Binding a DALR anticodon-binding domain with a nanobody

A glutamate on one of the target's helices lies where two loops of the starting nanobody meet, with an arginine from CDR2 and a phenylalanine from CDR3 both resting against it. The target is a DALR anticodon-binding domain-containing protein from Ichthyocystis, and the sequence shown may be a single domain of it. All structures and binding effects described here are computed predictions rather than measurements.

Target: PTSRVLLVHIAEFPDVLKKCSEELSPHALTHYLKELAAVFHGFYNAERVLSDDSIMRSIRMRIVMTTQQVLRTGFKILGISAPKQM

Starting nanobody: QVQLQESGGGLVQAGGSLRLSCAASGGDIRLYNMGWFRQAPGKEREFVAASRRGNVGTYYADSVRGRFTISRDNAKNTVYLEMNSLKPEDTAVYYCAALRRFSENLDPPSEYDFWGQGTQVTVSS

Folding the sequences together gives this model.
């Protein structure tokens, strides 16, 4: 369900990074991260009302941690590329 | 690989309404960005509407905004295009398209990997 959409999106992160590096353009990464955050939000809200199966909880935890790492890594890259804020 | 089949086209008077359906098989539409395109005789295929996977956005060509609505029914694995206030200029073959990967811009037909065969919509004045 929503976890499959999120996982497909996460898997594209390396390709998006490669494209941004080759074109020296951060806007594709920005759009990617914005969509990842929106898809993650939908996943997180939907999955909190699903069954309490312990296997599914472990899978959800791994998905959450991976998503957060991709977001953290992506925003760090944007911070290096963006003008100094303030 | 996903296969797409459009239906619901036909002849309608100006001002009328039609709903197009795009039934998918061999793939789950939830994993795809879905688009509707149209092609009038002698013209290039043009963007009509798109729905991003994950319900994170819908987009419309300016010529149809406010008149057309794209939607999904995940249980039926089907995408719809609700067309209201139809004009003779809307006459075209309408195509459903699918794209599994991230793309910043869903407007170009070249972004989409899978296409249906199309359904004819004719709007008479």
């Amino acid at each position: 369900p929503t976890s499959r959409v999120l996982l497909v999106h996460i898997a594209e992160f390396p390709d998006v990074l490669k494209k941004c590096s080759e074109e020296l353009s951060p806007h594709a990464l920005t759009h990617y991260l914005k969509e990842l955050a929106a898809v993650f939000h939908g996943f997180y809200n939907a999955e909190r009302v699903l069954s309490d199966d312990s296997i599914m909880r472990s899978i959800r935890m791994r998905i959450v941690m991976t998503t957060q790492q991709v977001l953290r890594t992506g925003f760090k890259i944007l911070g290096i590329s963006a003008p100094k804020q303030m | 690989q996903v296969q797409l089949q459009e239906s619901g086209g036909g002849l309608v008077q100006a001002g009328g309404s039609l709903r197009l359906s795009c039934a998918a098989s061999g793939g789950d539409i939830r994993l795809y960005n879905m688009g509707w395109f149209r092609q009038a005789p002698g013209k290039e295929r043009e963007f009509v509407a798109a729905s991003r996977r994950g319900n994170v956005g819908t987009y419309y060509a300016d010529s149809v905004r406010g008149r057309f609505t794209i939607s999904r029914d995940n249980a039926k694995n089907t995408v719809y295009l609700e067309m209201n206030s139809l004009k003779p200029e809307d006459t075209a073959v309408y195509y459903c398209a699918a794209l599994r990967r991230f793309s910043e811009n869903l407007d170009p037909p070249s972004e989409y990997d899978f296409w249906g065969q199309g359904t004819q919509v004719t709007v008479s004045s």

Residues are numbered sequentially along each chain, without an antibody numbering scheme. The glutamate is target Glu35, and the site around it is mostly helical. The binder's CDR1 meets target Arg4 and Val5, CDR2 reaches Glu12, Glu35, Ala38 and Val39, and CDR3 covers a patch that includes Val16, His27, His31 and Tyr32. Each mutant is made from the template, meaning the best design so far, and is compared with it. Replacements are always in the binder.

1. Under Phe102His and Glu104Asn together, predicted affinity for the target goes down. In the template's CDR3, Phe102 lies against target Val16, His31, Tyr32 and Glu35 and has a backbone hydrogen bond to Glu12, while binder Glu104 rests on target His27, Ala28 and His31. The mutant cannot be placed reliably on the target, and the loss cannot be assigned to either replacement alone. The starting design remains the template.

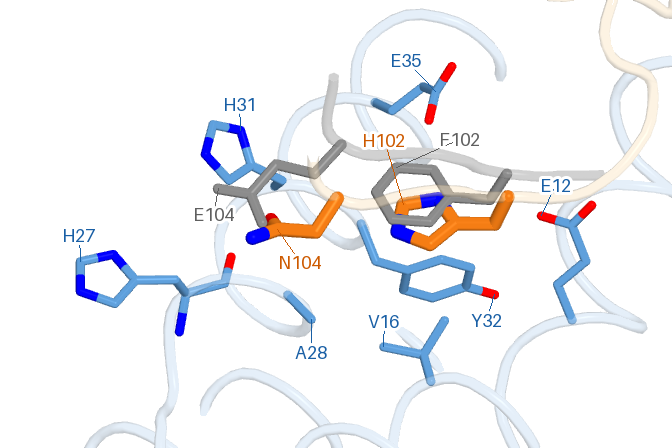
Phe102His and Glu104Asn, with old side chains in gray, new ones in orange, and target residues including Val16, His27, His31 and Tyr32 in blue. Throughout, dashed lines are the polar contacts of just the one model drawn; the text follows the consensus of the predictions, so the two can differ.

2. When Arg53Tyr is introduced into the template, modelled binding declines. Arg53, in CDR2, forms a salt bridge with target Glu12, which a neutral tyrosine cannot reproduce. No dependable bound structure emerges, but a reasonable inference is that the charge pair is worth more in this template than anything the ring supplies. Arginine stays.

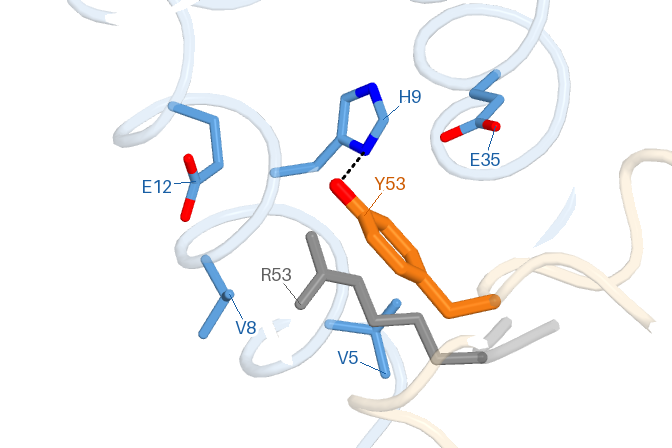
Arg53Tyr beside target Val5, Val8, His9, Glu12 and Glu35.

3. After Leu31Asp, the binder is expected to hold the target more loosely than the template does. Leu31, in CDR1, leans on target Arg4 and Val5. Aspartate could in principle pair with that arginine, yet the mutant has no convincing binding mode. Putting a short, charged group in place of a nonpolar contact probably costs too much, and the replacement is dropped.

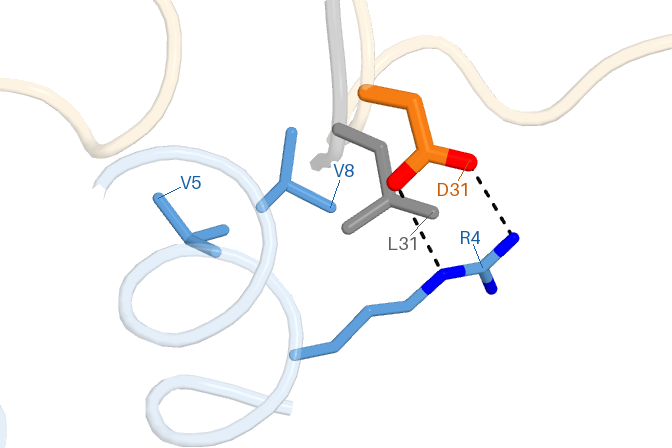
Leu31Asp with target Arg4, Val5 and Val8.

4. Carrying Phe102His and Glu104Asp, the binder forms a predicted interaction that is weaker than the template's. Histidine offers a smaller, more polar ring to the patch around target Val16 and Tyr32, and aspartate keeps the charge at 104 but shortens the reach toward target His27 and His31. The new contacts are uncertain. Retaining an acid is not enough to rescue the pair, and neither change is kept.

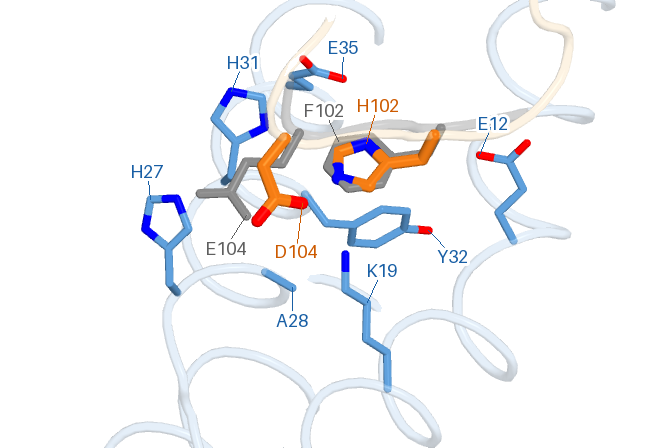
Phe102His and Glu104Asp among target Glu12, Lys19, His27, Ala28, His31, Tyr32 and Glu35.

5. As far as binding the target goes, Glu104Leu is predicted to be detrimental. Position 104 now changes alone, and the model no longer settles on a clear complex. Glutamate lies against target His27, Ala28 and His31, and the histidines plausibly prefer a partner that accepts hydrogen bonds to a plain hydrocarbon. Glu104 is retained.

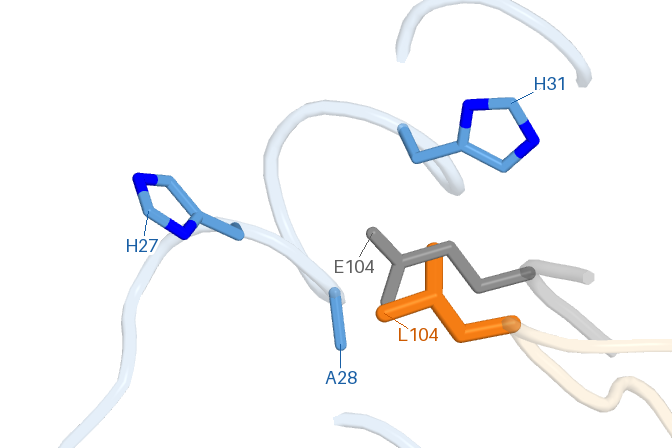
Glu104Leu next to target His27, Ala28 and His31.

6. Under Leu31Lys, computed affinity falls. Lysine has a hydrocarbon stem that might stand in for leucine against target Val5, but it also brings a positive charge close to target Arg4. Repulsion and a poorer fit are both plausible, although there is no trustworthy structure to confirm either. The template is unchanged.

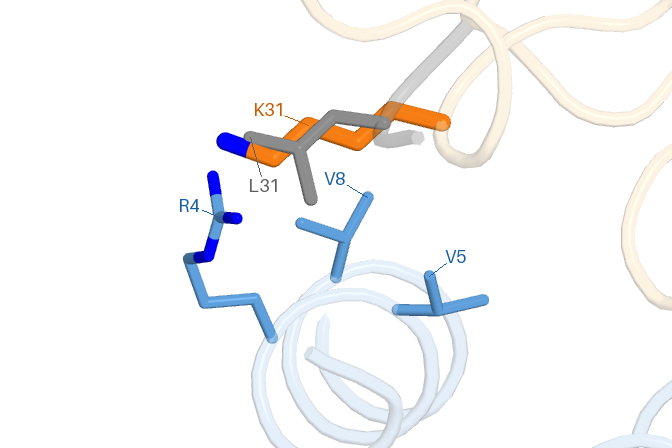
Leu31Lys near target Arg4, Val5 and Val8.

7. When Leu31Phe is introduced, predicted binding declines. The side chain is still nonpolar, yet the binder's placement becomes uncertain, so hydrophobicity alone seems insufficient here. A broad, rigid ring may fit the surface of target Arg4 and Val5 less well than the branched leucine, which stays.

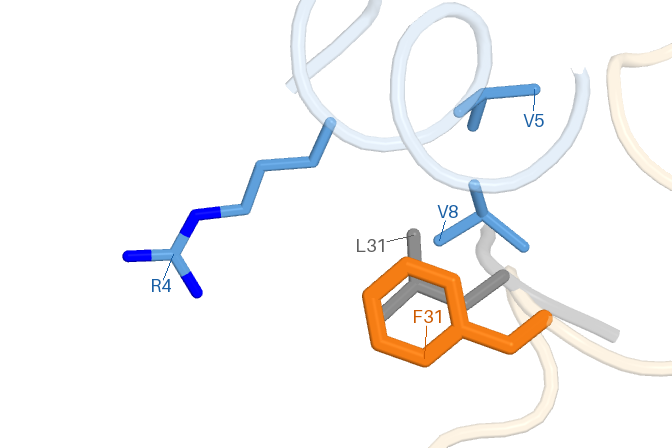
Leu31Phe alongside target Arg4, Val5 and Val8.

8. After Leu31Ala, the modelled grip on the target is looser than the template's. Alanine removes most of the side chain that touches target Arg4 and Val5, and no well-defined complex results. Acidic, basic, larger and smaller residues all fall short of leucine, which suggests that its size and its nonpolar character both matter. Leu31 is carried forward.

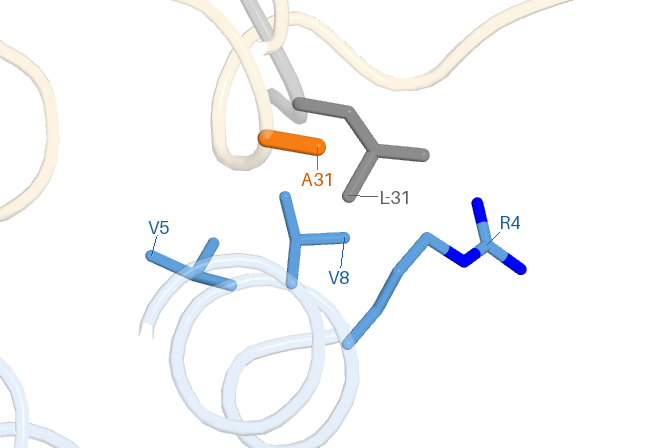
Leu31Ala shown with target Arg4, Val5 and Val8.

9. With Val56Trp, the binder's computed interaction with the target is weaker than that of the template. Val56, in CDR2, sits against target Ala38 and Val39, a meeting of small nonpolar side chains. An indole may be too bulky for such a close approach, though the prediction leaves its position unresolved. Valine is kept.

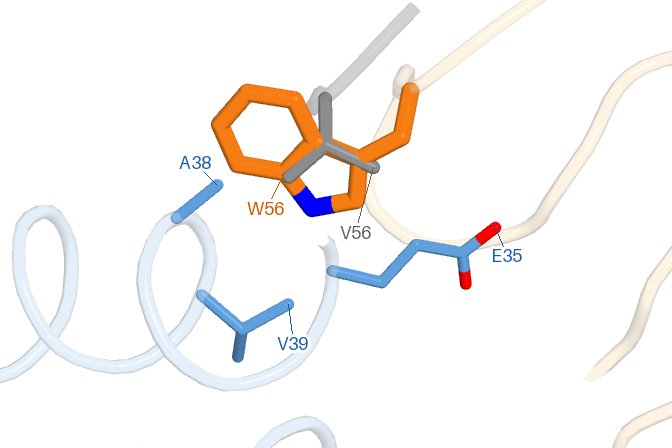
Val56Trp beside target Glu35, Ala38 and Val39.

10. For predicted binding, Arg53Ser is detrimental. Serine gives up the salt bridge to target Glu12 and has little surface to offer in exchange, and the mutant finds no reliable docking arrangement. As with tyrosine in this same template, the missing charge pair is a likely cause. The starting design still stands.

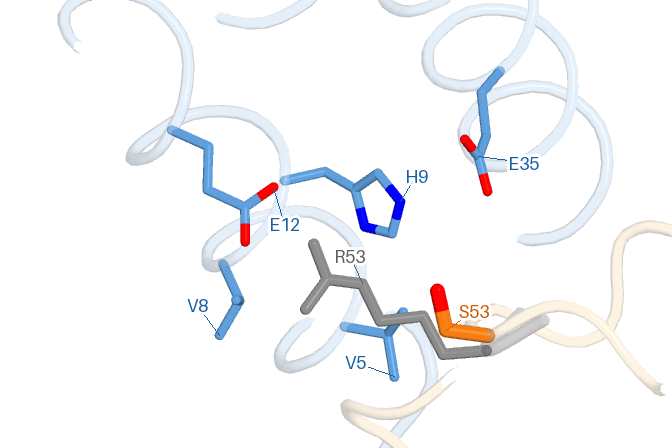
Arg53Ser with target Val5, Val8, His9, Glu12 and Glu35.

11. Under Phe102Trp, predicted affinity goes up. Tryptophan keeps phenylalanine's contacts with target Val16, His31, Tyr32 and Glu35 and spreads onto His9, Glu12 and Ala28. It also forms a hydrogen bond to Glu35, as suits a ring bearing an NH donor. There are costs: the backbone hydrogen bond to target Glu12 is no longer seen, and binder Arg53 loses its salt bridge to that residue. The wider coverage and new bond apparently outweigh them, and this mutant becomes the template.

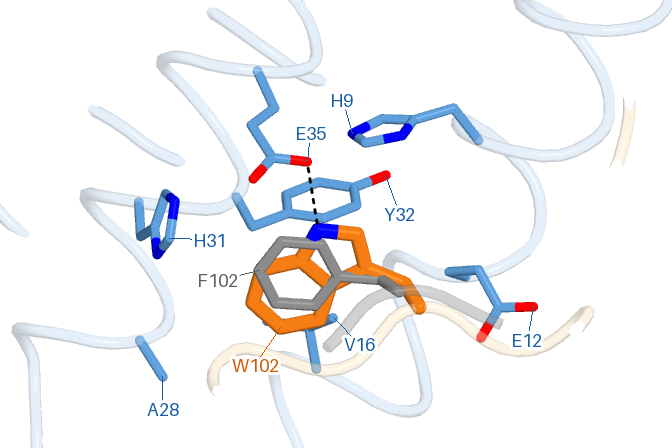
Phe102Trp among target His9, Glu12, Val16, Ala28, His31, Tyr32 and Glu35.

12. When Arg53Tyr is introduced into the Trp102 template, modelled binding improves. Here Arg53 has no salt bridge and simply lies along target Val5 and Val8. Tyrosine instead rests against target His9 and hydrogen-bonds to it, while binder Val56 loses touch with target Ala38. The same replacement is unfavorable in mutant 2, probably because there it sacrifices a charge pair that is already gone here. A rejected replacement can therefore deserve another test once its surroundings change. Tyr53 joins Trp102 in the template.

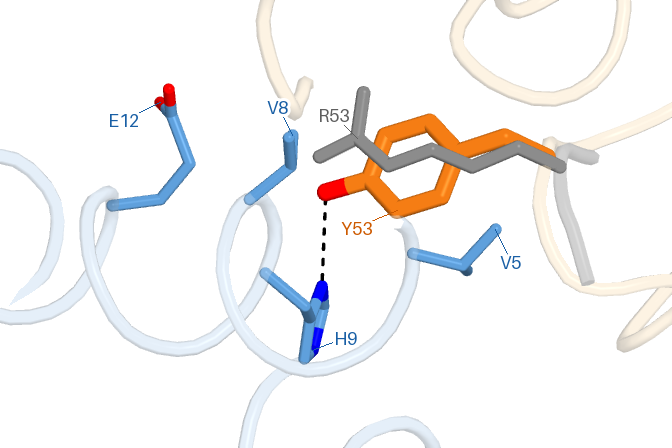
Arg53Tyr next to target Val5, Val8, His9 and Glu12.

13. After Gly54Tyr, the binder is predicted to hold the target far more loosely than the template does. Gly54, in CDR2, only grazes target Val5 and Val39. The space between them may be too small for a large aromatic side chain, but the mutant yields no credible complex in which to check for a clash. The replacement is discarded.

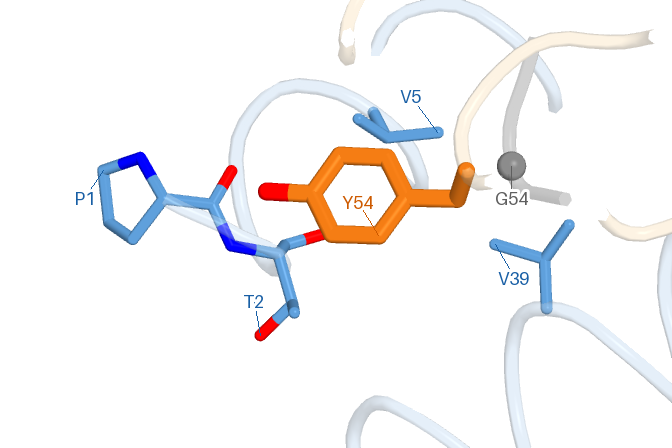
Gly54Tyr with target Pro1, Thr2, Val5 and Val39.

14. Carrying Arg101Pro, the binder forms a much weaker computed interaction than the template does, and its orientation on the target is unclear. Arg101 makes only glancing contact with target Glu12, so direct contacts do not explain so large a loss. Proline restricts the backbone and removes its NH, which could distort CDR3 immediately beside Trp102. Arg101 stays.

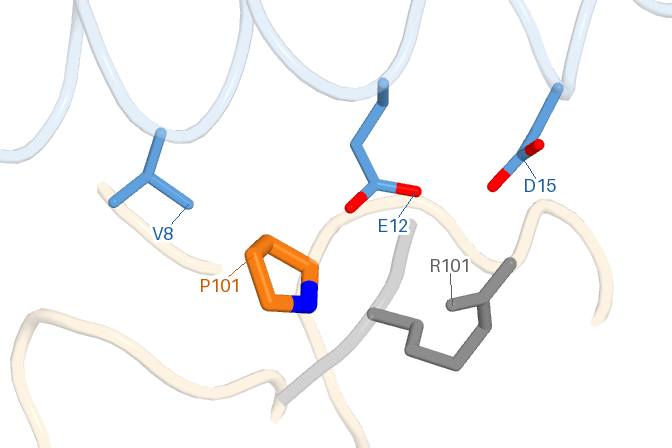
Arg101Pro laid onto the template's pose, with target Val8, Glu12 and Asp15.

15. As far as modelled binding goes, Tyr53Thr is strongly detrimental. Threonine keeps a hydroxyl but holds it close to the backbone, and it has no ring to lay against target His9. With no secure placement for the mutant, we can only infer that the contact depends on tyrosine's reach and flat surface. Tyr53 is retained.

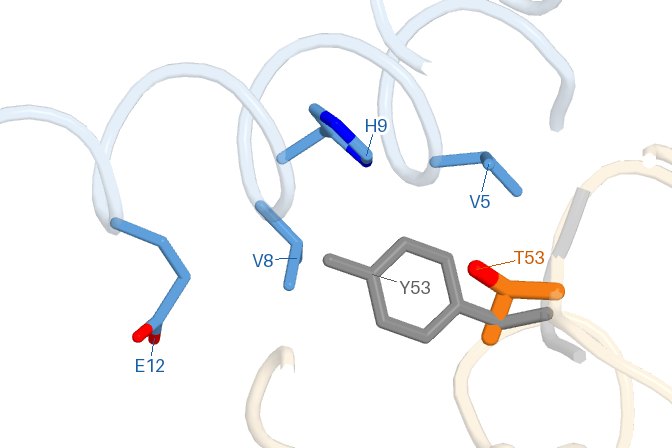
Tyr53Thr near target Val5, Val8, His9 and Glu12.

16. Under Arg52His, predicted affinity drops sharply. Arg52, in CDR2, lies against target Glu35 and forms a salt bridge with it. Histidine is shorter and mostly uncharged at neutral pH, so it probably cannot maintain that pairing, and the bound structure becomes indeterminate. The template keeps its arginine.

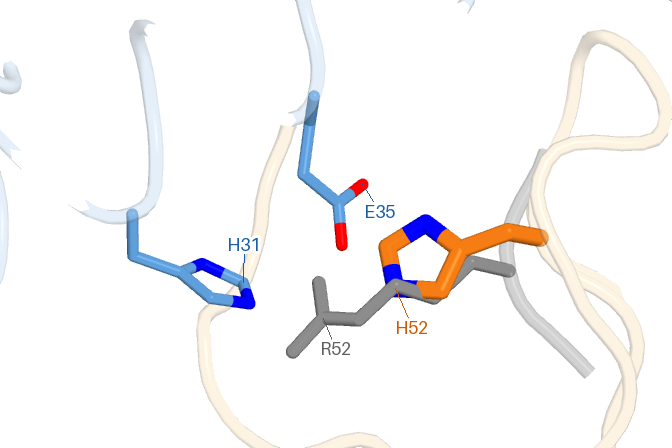
Arg52His beside target His31 and Glu35.

17. When Arg52Ser is introduced into the template, computed binding declines steeply. Serine can form hydrogen bonds, but it lacks both the length and the charge that arginine presents to target Glu35, and again no dependable complex appears. Taken with the histidine result, this points to a need for a long, positive side chain at 52. Arg52 is carried forward.

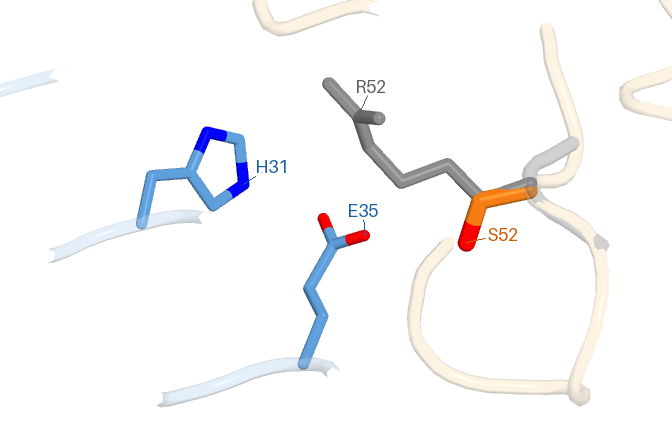
Arg52Ser with target His31 and Glu35.

18. After Arg30Ile and Gly54Thr together, the binder is expected to hold the target more tightly than the template does. In CDR1, Arg30 only brushes target Pro1 and Val5, and isoleucine is similarly peripheral, lightly touching Arg4 as well. The change does remove a positive charge that lies near target Arg4 in the starting design. In CDR2, where glycine makes hardly any contact, Thr54 settles against target His9, Glu35 and Val39 and hydrogen-bonds to Glu35, and neighboring Tyr53 gains contact with target Val8. A compact polar side chain seems to fit where tyrosine does not, but neither replacement is tested alone, so the gain belongs to the pair. Both are kept.

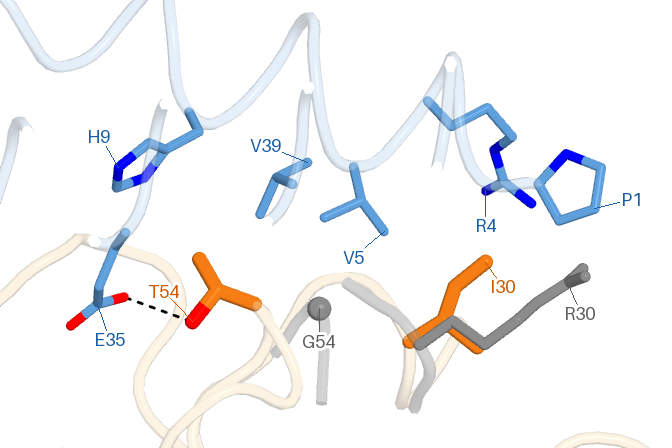
Arg30Ile and Gly54Thr with target Pro1, Arg4, Val5, His9, Glu35 and Val39.

The best design overall is mutant 18, which carries Arg30Ile, Arg53Tyr, Gly54Thr and Phe102Trp. It is predicted to bind far better than the starting nanobody, although the modelled interface is only moderately certain.

Final nanobody: QVQLQESGGGLVQAGGSLRLSCAASGGDIILYNMGWFRQAPGKEREFVAASRYTNVGTYYADSVRGRFTISRDNAKNTVYLEMNSLKPEDTAVYYCAALRRWSENLDPPSEYDFWGQGTQVTVSS

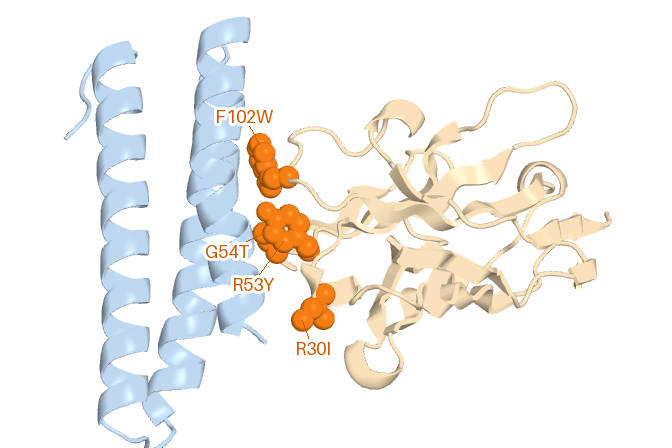
The whole final complex, with the target in pale blue, the binder in pale orange, and the side chains that differ from the start as orange spheres.

The predictions favor a binder organized around target Glu35 and His9. At binder position 102 they favor tryptophan, a large aromatic residue that covers the patch around target Val16, His31 and Tyr32 and donates a hydrogen bond to Glu35. Position 52 calls for the length and charge of arginine to pair with the same glutamate. With Trp102 present, position 53 does best with tyrosine, which bonds to target His9 and lies over Val5 and Val8. A small polar threonine at 54 also bonds to Glu35, and is favored in combination with an uncharged isoleucine at 30.

Toward the edges of the site, the models prefer a medium-sized aliphatic leucine at 31 against target Arg4, Val5 and Val8, and a compact valine at 56, which ends up against Glu35. They also favor glutamate at 104, which hydrogen-bonds to target His27 in the final design. Binder Asp28 forms a salt bridge with target Arg4, though no mutant tests its worth. The predictions argue against bulky aromatics at 54 or 56, proline at 101, short side chains at 52 or 53, leucine in place of the acid at 104, and changes of size or charge at 31.